Nanobody replacements against a Nocardiaceae anti-sigma factor antagonist

The target was an anti-sigma factor antagonist from Nocardiaceae, or possibly one domain of it: MPDSSSGPRFEIEVEAFGSTSVVTVIGDIDMTTTESFRSAIESALTASPTALVVDFTEVGFLGTSAMTVLVSAHDRVGEETSILVVANKPATRRPFELAGLTDVLSVHSTRTSAVESAQGSGPGTD

The starting nanobody, numbered sequentially rather than by an antibody scheme, was: EVQLVESGGGVVQPGGSLRLSCVASRIIGDDYIFAWYRQTPGNQRDWLATIINERSTFYADSVKGRFTVSRDNAKNTVYLQMNSLRPEDTALYYCRDNLNEYWGQGTLVTVSS

All structures and binding effects here were computed, not measured.

Round 1 tried A35Q, and predicted affinity for the target worsened. Ala35, in the binder's CDR1, had rested against the target's Ala99, and with glutamine there the complex could not be placed reliably. Two alanines in contact leave little room, so the longer, polar side chain probably did not fit. The starting design remained the parent sequence, the one on which the next replacements were made.

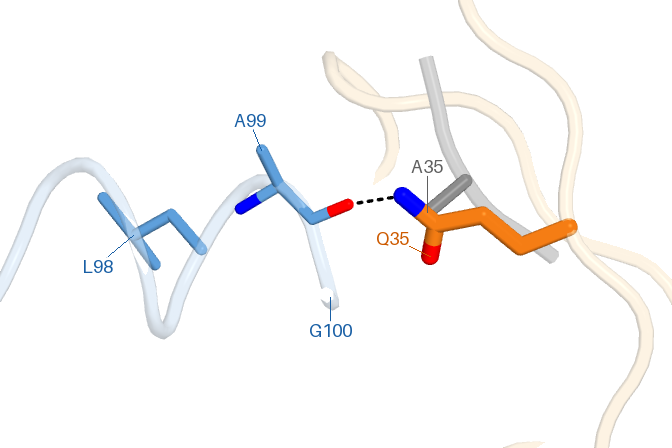
A35Q beside target Leu98, Ala99 and Gly100, with the old side chain in gray, the new one in orange and target residues in blue. Only one of the repeated predictions is pictured each time, with dashes for its possible hydrogen bonds; the text counts only contacts that most of the models share.

In round 2, modelled binding after I33V/I52N was reduced. The binder's Ile33 in CDR1 had lain against target Thr64, Met67 and Ala99, and its Ile52 in CDR2 against target Thr68 and Val71. The variant had no dependable binding mode. Shortening one hydrophobic side chain and making the other polar may have undermined that packing, but the two effects could not be separated.

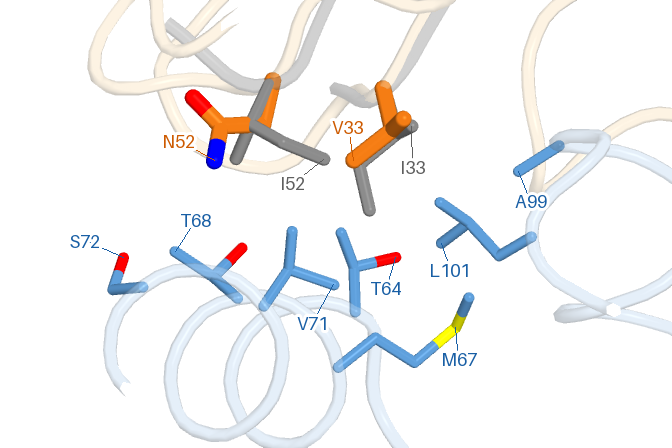
I33V/I52N laid onto the parent's pose, with target residues including Thr64, Met67, Thr68, Val71 and Ala99.

In round 3, Y32W/R96Y had essentially no effect on predicted binding. The binder's Tyr32 in CDR1 had only grazed target Thr64, and tryptophan found no lasting contact. In CDR3, tyrosine kept Arg96's packing against target Leu98 and removed a positive charge from beside target Arg94. Any relief may have been offset, since binder Ala35 left target Ala99 and framework Tyr37 lost its hydrogen bonds to the target backbone at Glu97 and Gly100. The pair was not kept.

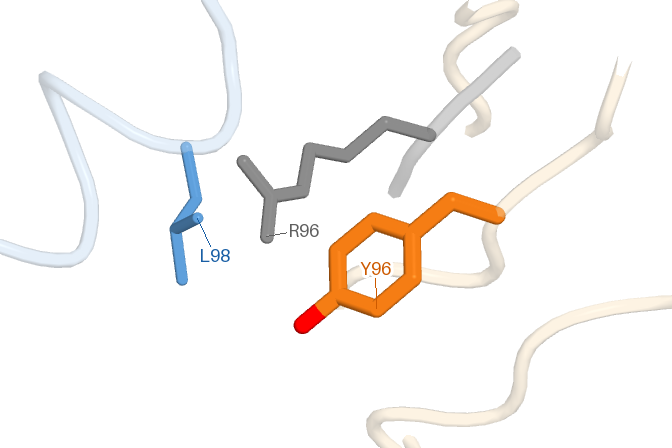
R96Y next to target Leu98.

On the prediction for round 4, I33T/S56P would make binding weaker. No trustworthy pose emerged, leaving only the old contacts to reason from. Threonine put a hydroxyl where binder Ile33 had met target Thr64, Met67 and Ala99. Proline replaced CDR2's Ser56, which had just brushed target Asp75, and would restrict the loop backbone. Either could have been responsible.

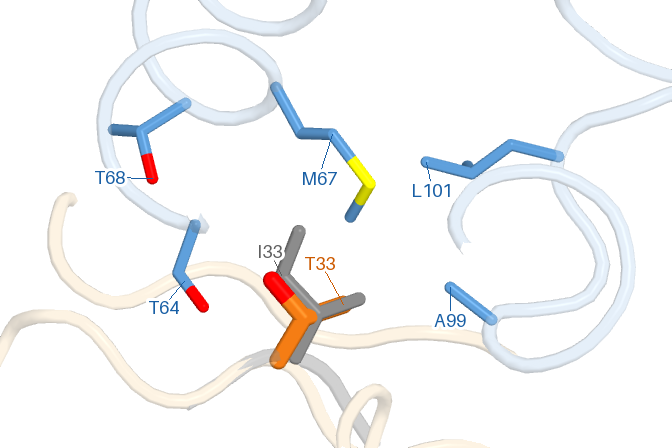
I33T among target Thr64, Met67, Thr68, Ala99 and Leu101.

Round 5 evaluated T50I, and the computed verdict was detrimental. Thr50 in the binder's CDR2 had hydrogen-bonded to the backbone of target Ala99 while touching target Leu101. Isoleucine is larger and has no hydroxyl for that bond, which may explain why the variant never settled into a clear pose.

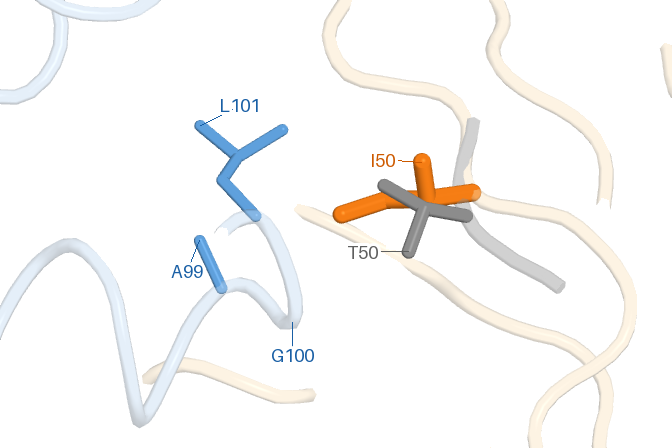
T50I beside target Ala99, Gly100 and Leu101.

Round 6 tried I52V, and predicted affinity improved greatly. Valine at this CDR2 position met the same target residues as isoleucine had, Thr68 and Val71, while the binder's Ser56 gained a hydrogen bond to target Asp75. Removing one carbon plausibly let the loop sit better against the target helix while preserving the hydrophobic contact. This variant became the parent sequence.

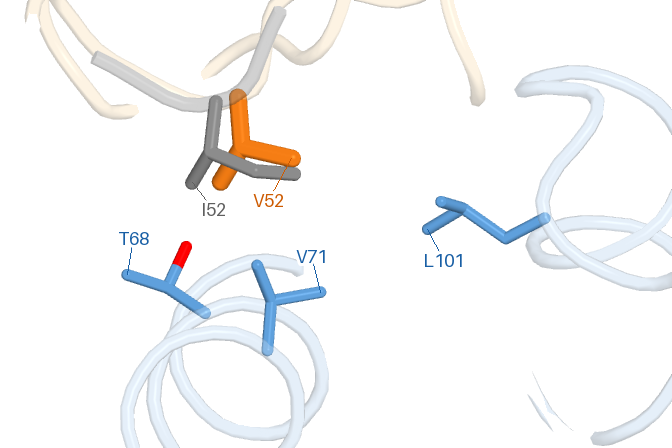
I52V with target Thr68, Val71 and Leu101.

In round 7, modelled binding after Y32L/V52N was sharply reduced. The variant could not be positioned with confidence. Binder Tyr32 had been marginal at target Thr64, whereas Val52 had sat against target Thr68 and Val71. That made the polar amide at 52 the likelier cause, consistent with round 2, although asparagine was accompanied by another replacement both times.

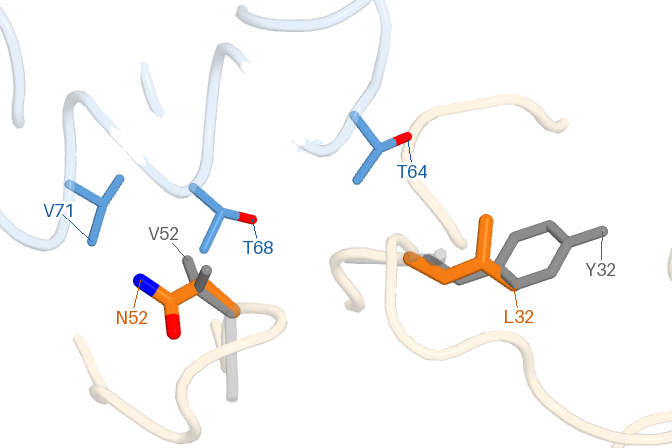
Y32L/V52N laid onto the parent's pose, with target Thr64, Thr68 and Val71.

In round 8, N98F/L99D improved predicted binding. In CDR3, Asn98 had hydrogen-bonded to target Thr64 and touched target Ala99. Phenylalanine instead spread over the target's Pro95, Leu98 and Ala99, a nonpolar patch suited to a ring. The binder's Leu99 had made only glancing contacts, and aspartate there took over the bond to Thr64. Binder Asp31 also gained a salt bridge to target Arg38, plus a hydrogen bond and packing with target Thr68, while binder Ile33 and Ala35 lost contact with target Ala99. Both replacements were carried forward.

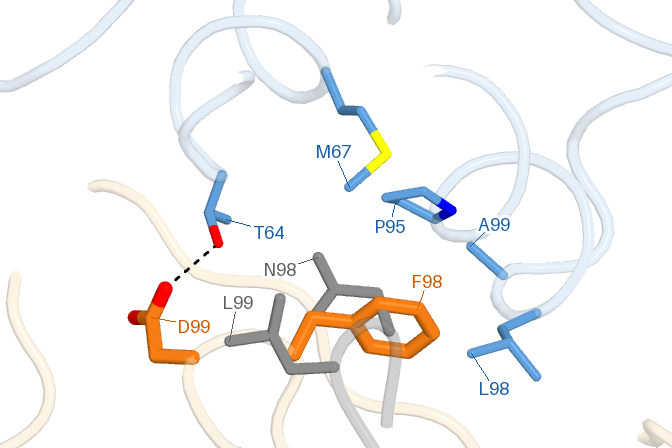
N98F/L99D with target Thr64, Met67, Pro95, Leu98 and Ala99.

On the prediction for round 9, N53G would leave binding about the same. Asn53 in CDR2 had leaned on target Thr68, and glycine made no stable contact. The binder's Asp31 and Ile33 also lost contacts with Thr68, which suggests that these particular interactions contributed little. The parent sequence kept its asparagine.

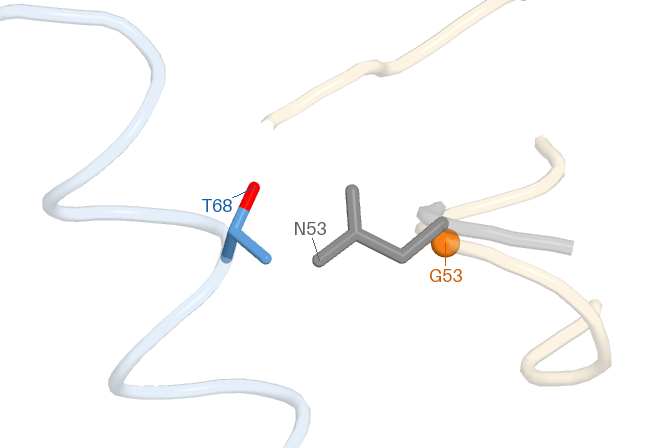
N53G next to target Thr68.

Round 10 evaluated Y32D/S56N, and the computed verdict was beneficial. Binder Tyr32 had skimmed target Thr64 and Thr68, while aspartate held no contact. At binder position 56, serine's hydrogen bond to target Asp75 gave way to asparagine packing against Val71 and Asp75. The binder's Phe98 reached target Met67, and its Ile33 left target Thr68. Binder Asp31 lost its salt bridge and now bonded to Thr68 through its backbone instead of its side chain. Broader packing may have outweighed the losses, but neither replacement could be credited alone. Both entered the parent sequence.

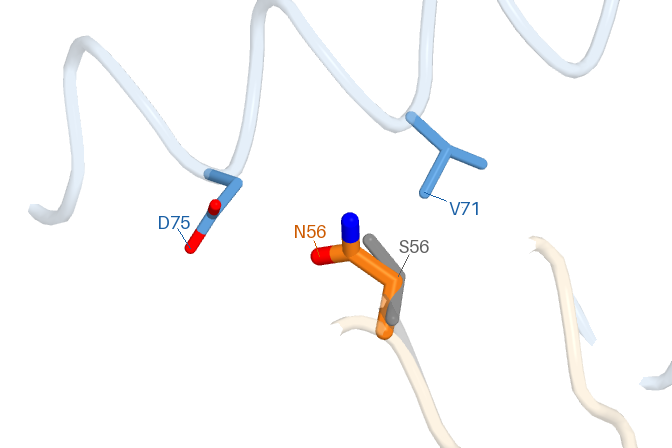
S56N beside target Val71 and Asp75.

Round 11 tried R96Y alone, and predicted affinity worsened. By now the binder's Arg96 only grazed target Leu98, and tyrosine made no persistent contact. Backbone hydrogen bonds from binder Asp31 to target Thr68 and from binder Phe98 to target Thr64 both disappeared. Unlike in round 3, there was apparently no charge repulsion to relieve, so the disturbance may have gone uncompensated.

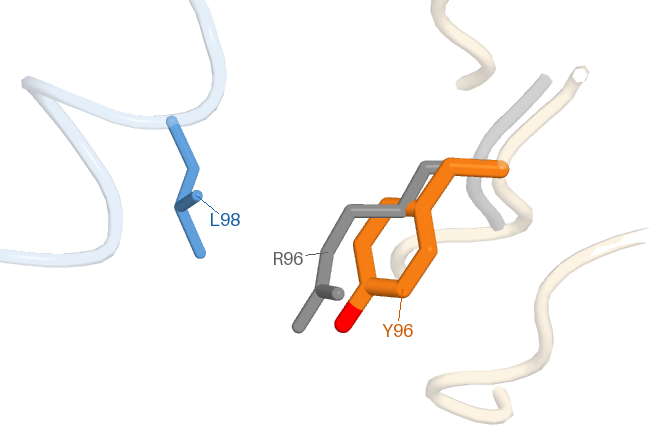
R96Y with target Leu98.

In round 12, modelled binding after V52Y/F98V was greatly reduced. Tyrosine at binder position 52 kept target Val71 but lost Thr68. Valine at binder position 98 kept only target Ala99, giving up Met67, Leu98 and the backbone bond to Thr64. The binder's Asp31, Ile33 and Trp47 lost interactions too, although its Arg96 gained packing on target Leu98. Too much bulk at one site and too little at the other was a plausible reading.

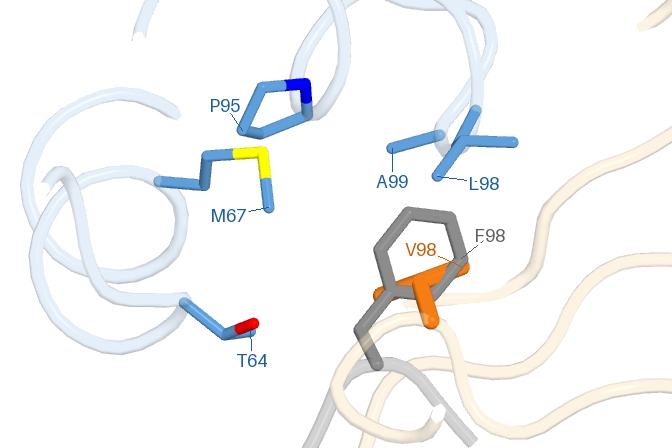
F98V with target Thr64, Met67, Pro95, Leu98 and Ala99.

In round 13, F58L/F98I weakened predicted binding severely. Phe58 in CDR2 had spanned target Val71, Leu101 and Val104, and leucine no longer reached Val71. Isoleucine at binder position 98 touched target Thr64, Leu98 and Ala99 but lost Met67 and the backbone bond to Thr64. Elsewhere, binder Arg96 came close to the like-charged target Arg94, binder Asp31 lost its backbone bond, and binder Asn56 traded packing on target Asp75 for a hydrogen bond. Both new side chains were hydrophobic, so the reach or shape of at least one ring probably mattered.

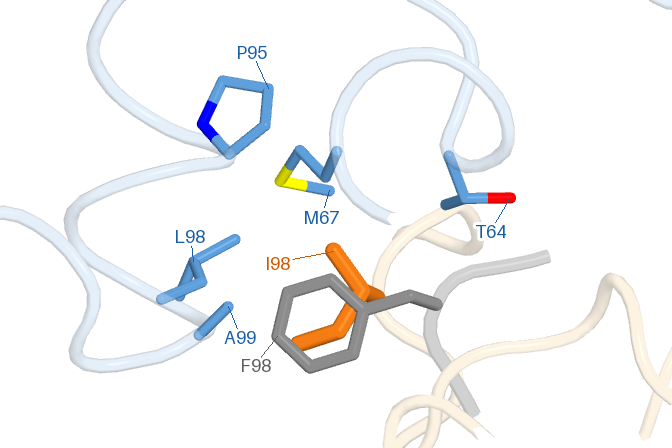
F98I with target Thr64, Met67, Pro95, Leu98 and Ala99.

On the prediction for round 14, T50V would make binding weaker. Valine has nearly threonine's shape, with a methyl in place of the hydroxyl. It still rested on target Ala99 but could not hydrogen-bond to its backbone, and the backbone bonds made by binder Asp31 and Phe98 went as well. This pointed to the hydroxyl more cleanly than round 5 had, because size hardly changed.

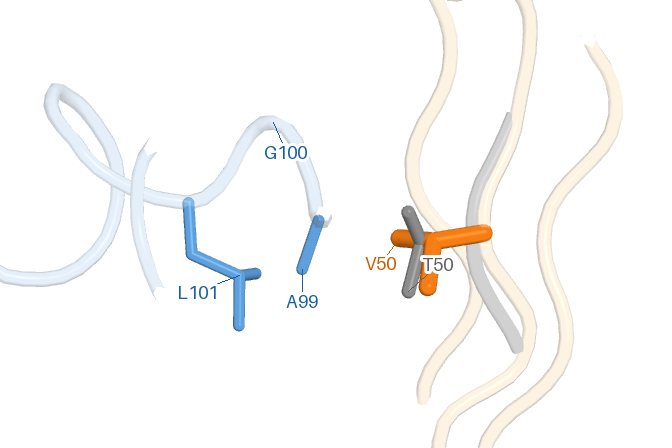
T50V beside target Ala99, Gly100 and Leu101.

Round 15 evaluated F58H, and the computed verdict was strongly detrimental. Histidine touched the same target residues as phenylalanine, Val71, Leu101 and Val104, so the contacts alone did not explain the drop. One likely reason is that burying a polar ring against aliphatic side chains costs it hydrogen bonds to water and offers none in return.

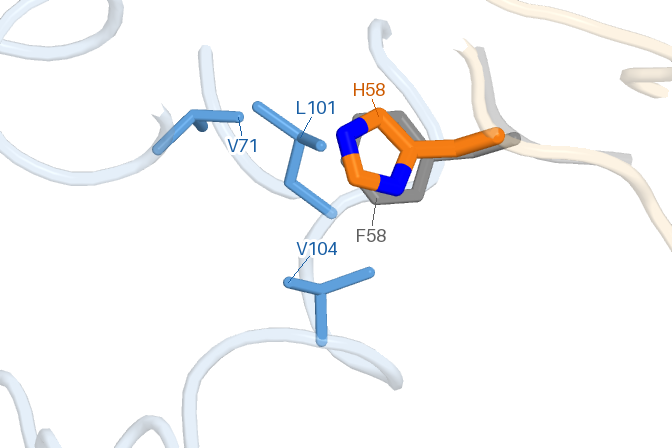
F58H among target Val71, Leu101 and Val104.

Round 16 tried T50K, and predicted affinity worsened greatly. Binder Thr50 had both packed against target Ala99 and bonded to its backbone, whereas the lysine variant yielded no reliable complex. Lysine can donate hydrogen bonds, but its length and charge probably did not suit a site fitted by a short, neutral side chain.

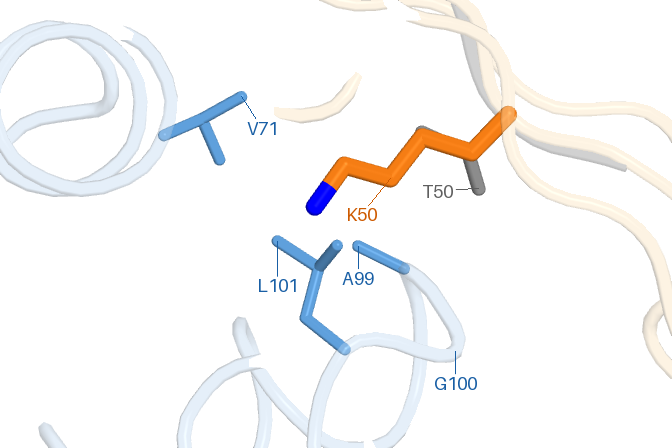
T50K laid onto the parent's pose, with target Val71, Ala99, Gly100 and Leu101.

In round 17, modelled binding after N56L/F98Y was much reduced. The variant's placement was too uncertain to read contacts from. Leucine would put a nonpolar group by target Asp75, where binder Asn56 had been, and tyrosine would add a hydroxyl where binder Phe98 had met target Met67, Leu98 and Ala99. Either mismatch could have accounted for the loss.

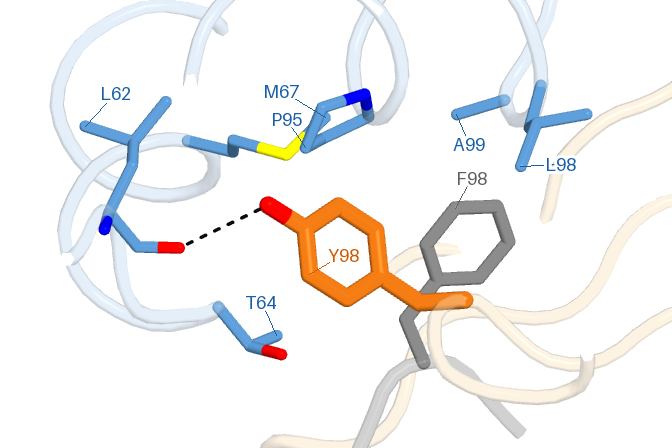
F98Y with target Leu62, Thr64, Met67, Pro95, Leu98 and Ala99.

In round 18, D99L had no appreciable effect on predicted binding. The binder's Asp99 only brushed target Thr64 in this parent, and the restored leucine did likewise, though binder Phe98 lost its backbone bond to Thr64. The reversion suggested that phenylalanine had supplied most of the gain in round 8, with the caveat that the background had since changed. The parent sequence kept Asp99.

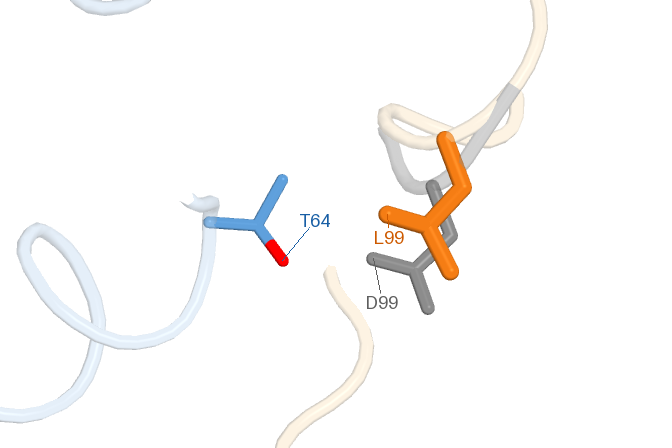
D99L next to target Thr64.

On the prediction for round 19, I28F would make binding stronger. Neither isoleucine nor phenylalanine at this CDR1 position held a contact with the target. Nearby, however, binder Asp31 regained its salt bridge to target Arg38 and packed against target Ser65. The effect was presumably indirect, perhaps through the shape of the loop. The replacement was kept.

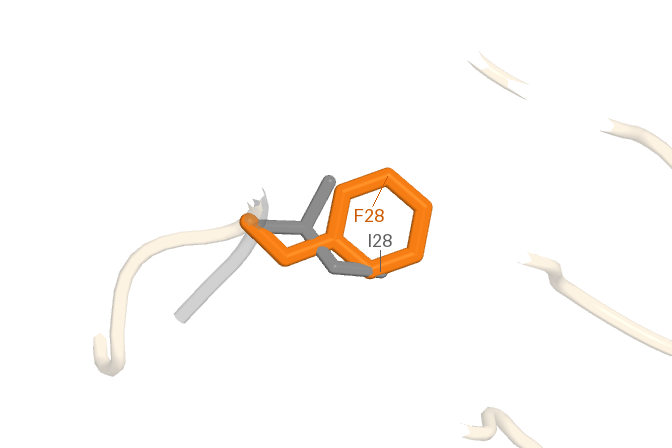
I28F, with no target residue close enough to be drawn.

The best design overall carried I28F/Y32D/I52V/S56N/N98F/L99D. It had a confidently modelled interface and was predicted to bind far better than the starting nanobody.

Its sequence was: EVQLVESGGGVVQPGGSLRLSCVASRIFGDDDIFAWYRQTPGNQRDWLATIVNERNTFYADSVKGRFTVSRDNAKNTVYLQMNSLRPEDTALYYCRDFDNEYWGQGTLVTVSS

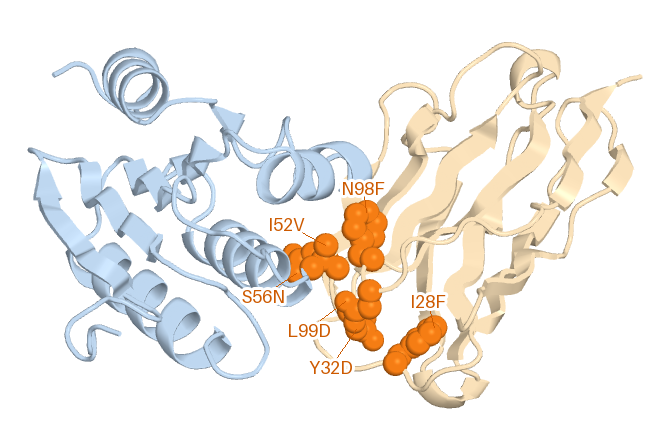
The whole final complex, with the target in pale blue, the binder in pale orange and the side chains that differ from the start as orange spheres.

For this target, the predictions favored covering two nonpolar patches with phenylalanine: binder Phe58 on target Val71, Leu101 and Val104, and binder Phe98 on target Met67, Pro95, Leu98 and Ala99. They also favored a compact hydrophobic valine at binder position 52, against target Thr68 and Val71. Position 50 did best with threonine, whose hydroxyl bonded to the backbone of target Ala99. The binder's framework Tyr37 and Trp47 bonded to the same stretch of backbone, though neither was varied.

Around that core, the favored binder kept Ala35 small, Ile33 against target Thr64 and Met67, Asn56 by target Val71 and Asp75, and Asp31 paired with target Arg38, apparently helped by Phe28 from outside the interface. Binder positions 53 and 99 tolerated the changes tried. The predictions argued against histidine at 58, isoleucine, valine or lysine at 50, glutamine at 35 and tyrosine alone at 96. Less directly, because the evidence came from paired replacements, they also argued against polar or bulky residues at 52, smaller ones at 33, and exchanging the phenylalanine at 58 or 98 for an aliphatic side chain or, at 98, for tyrosine.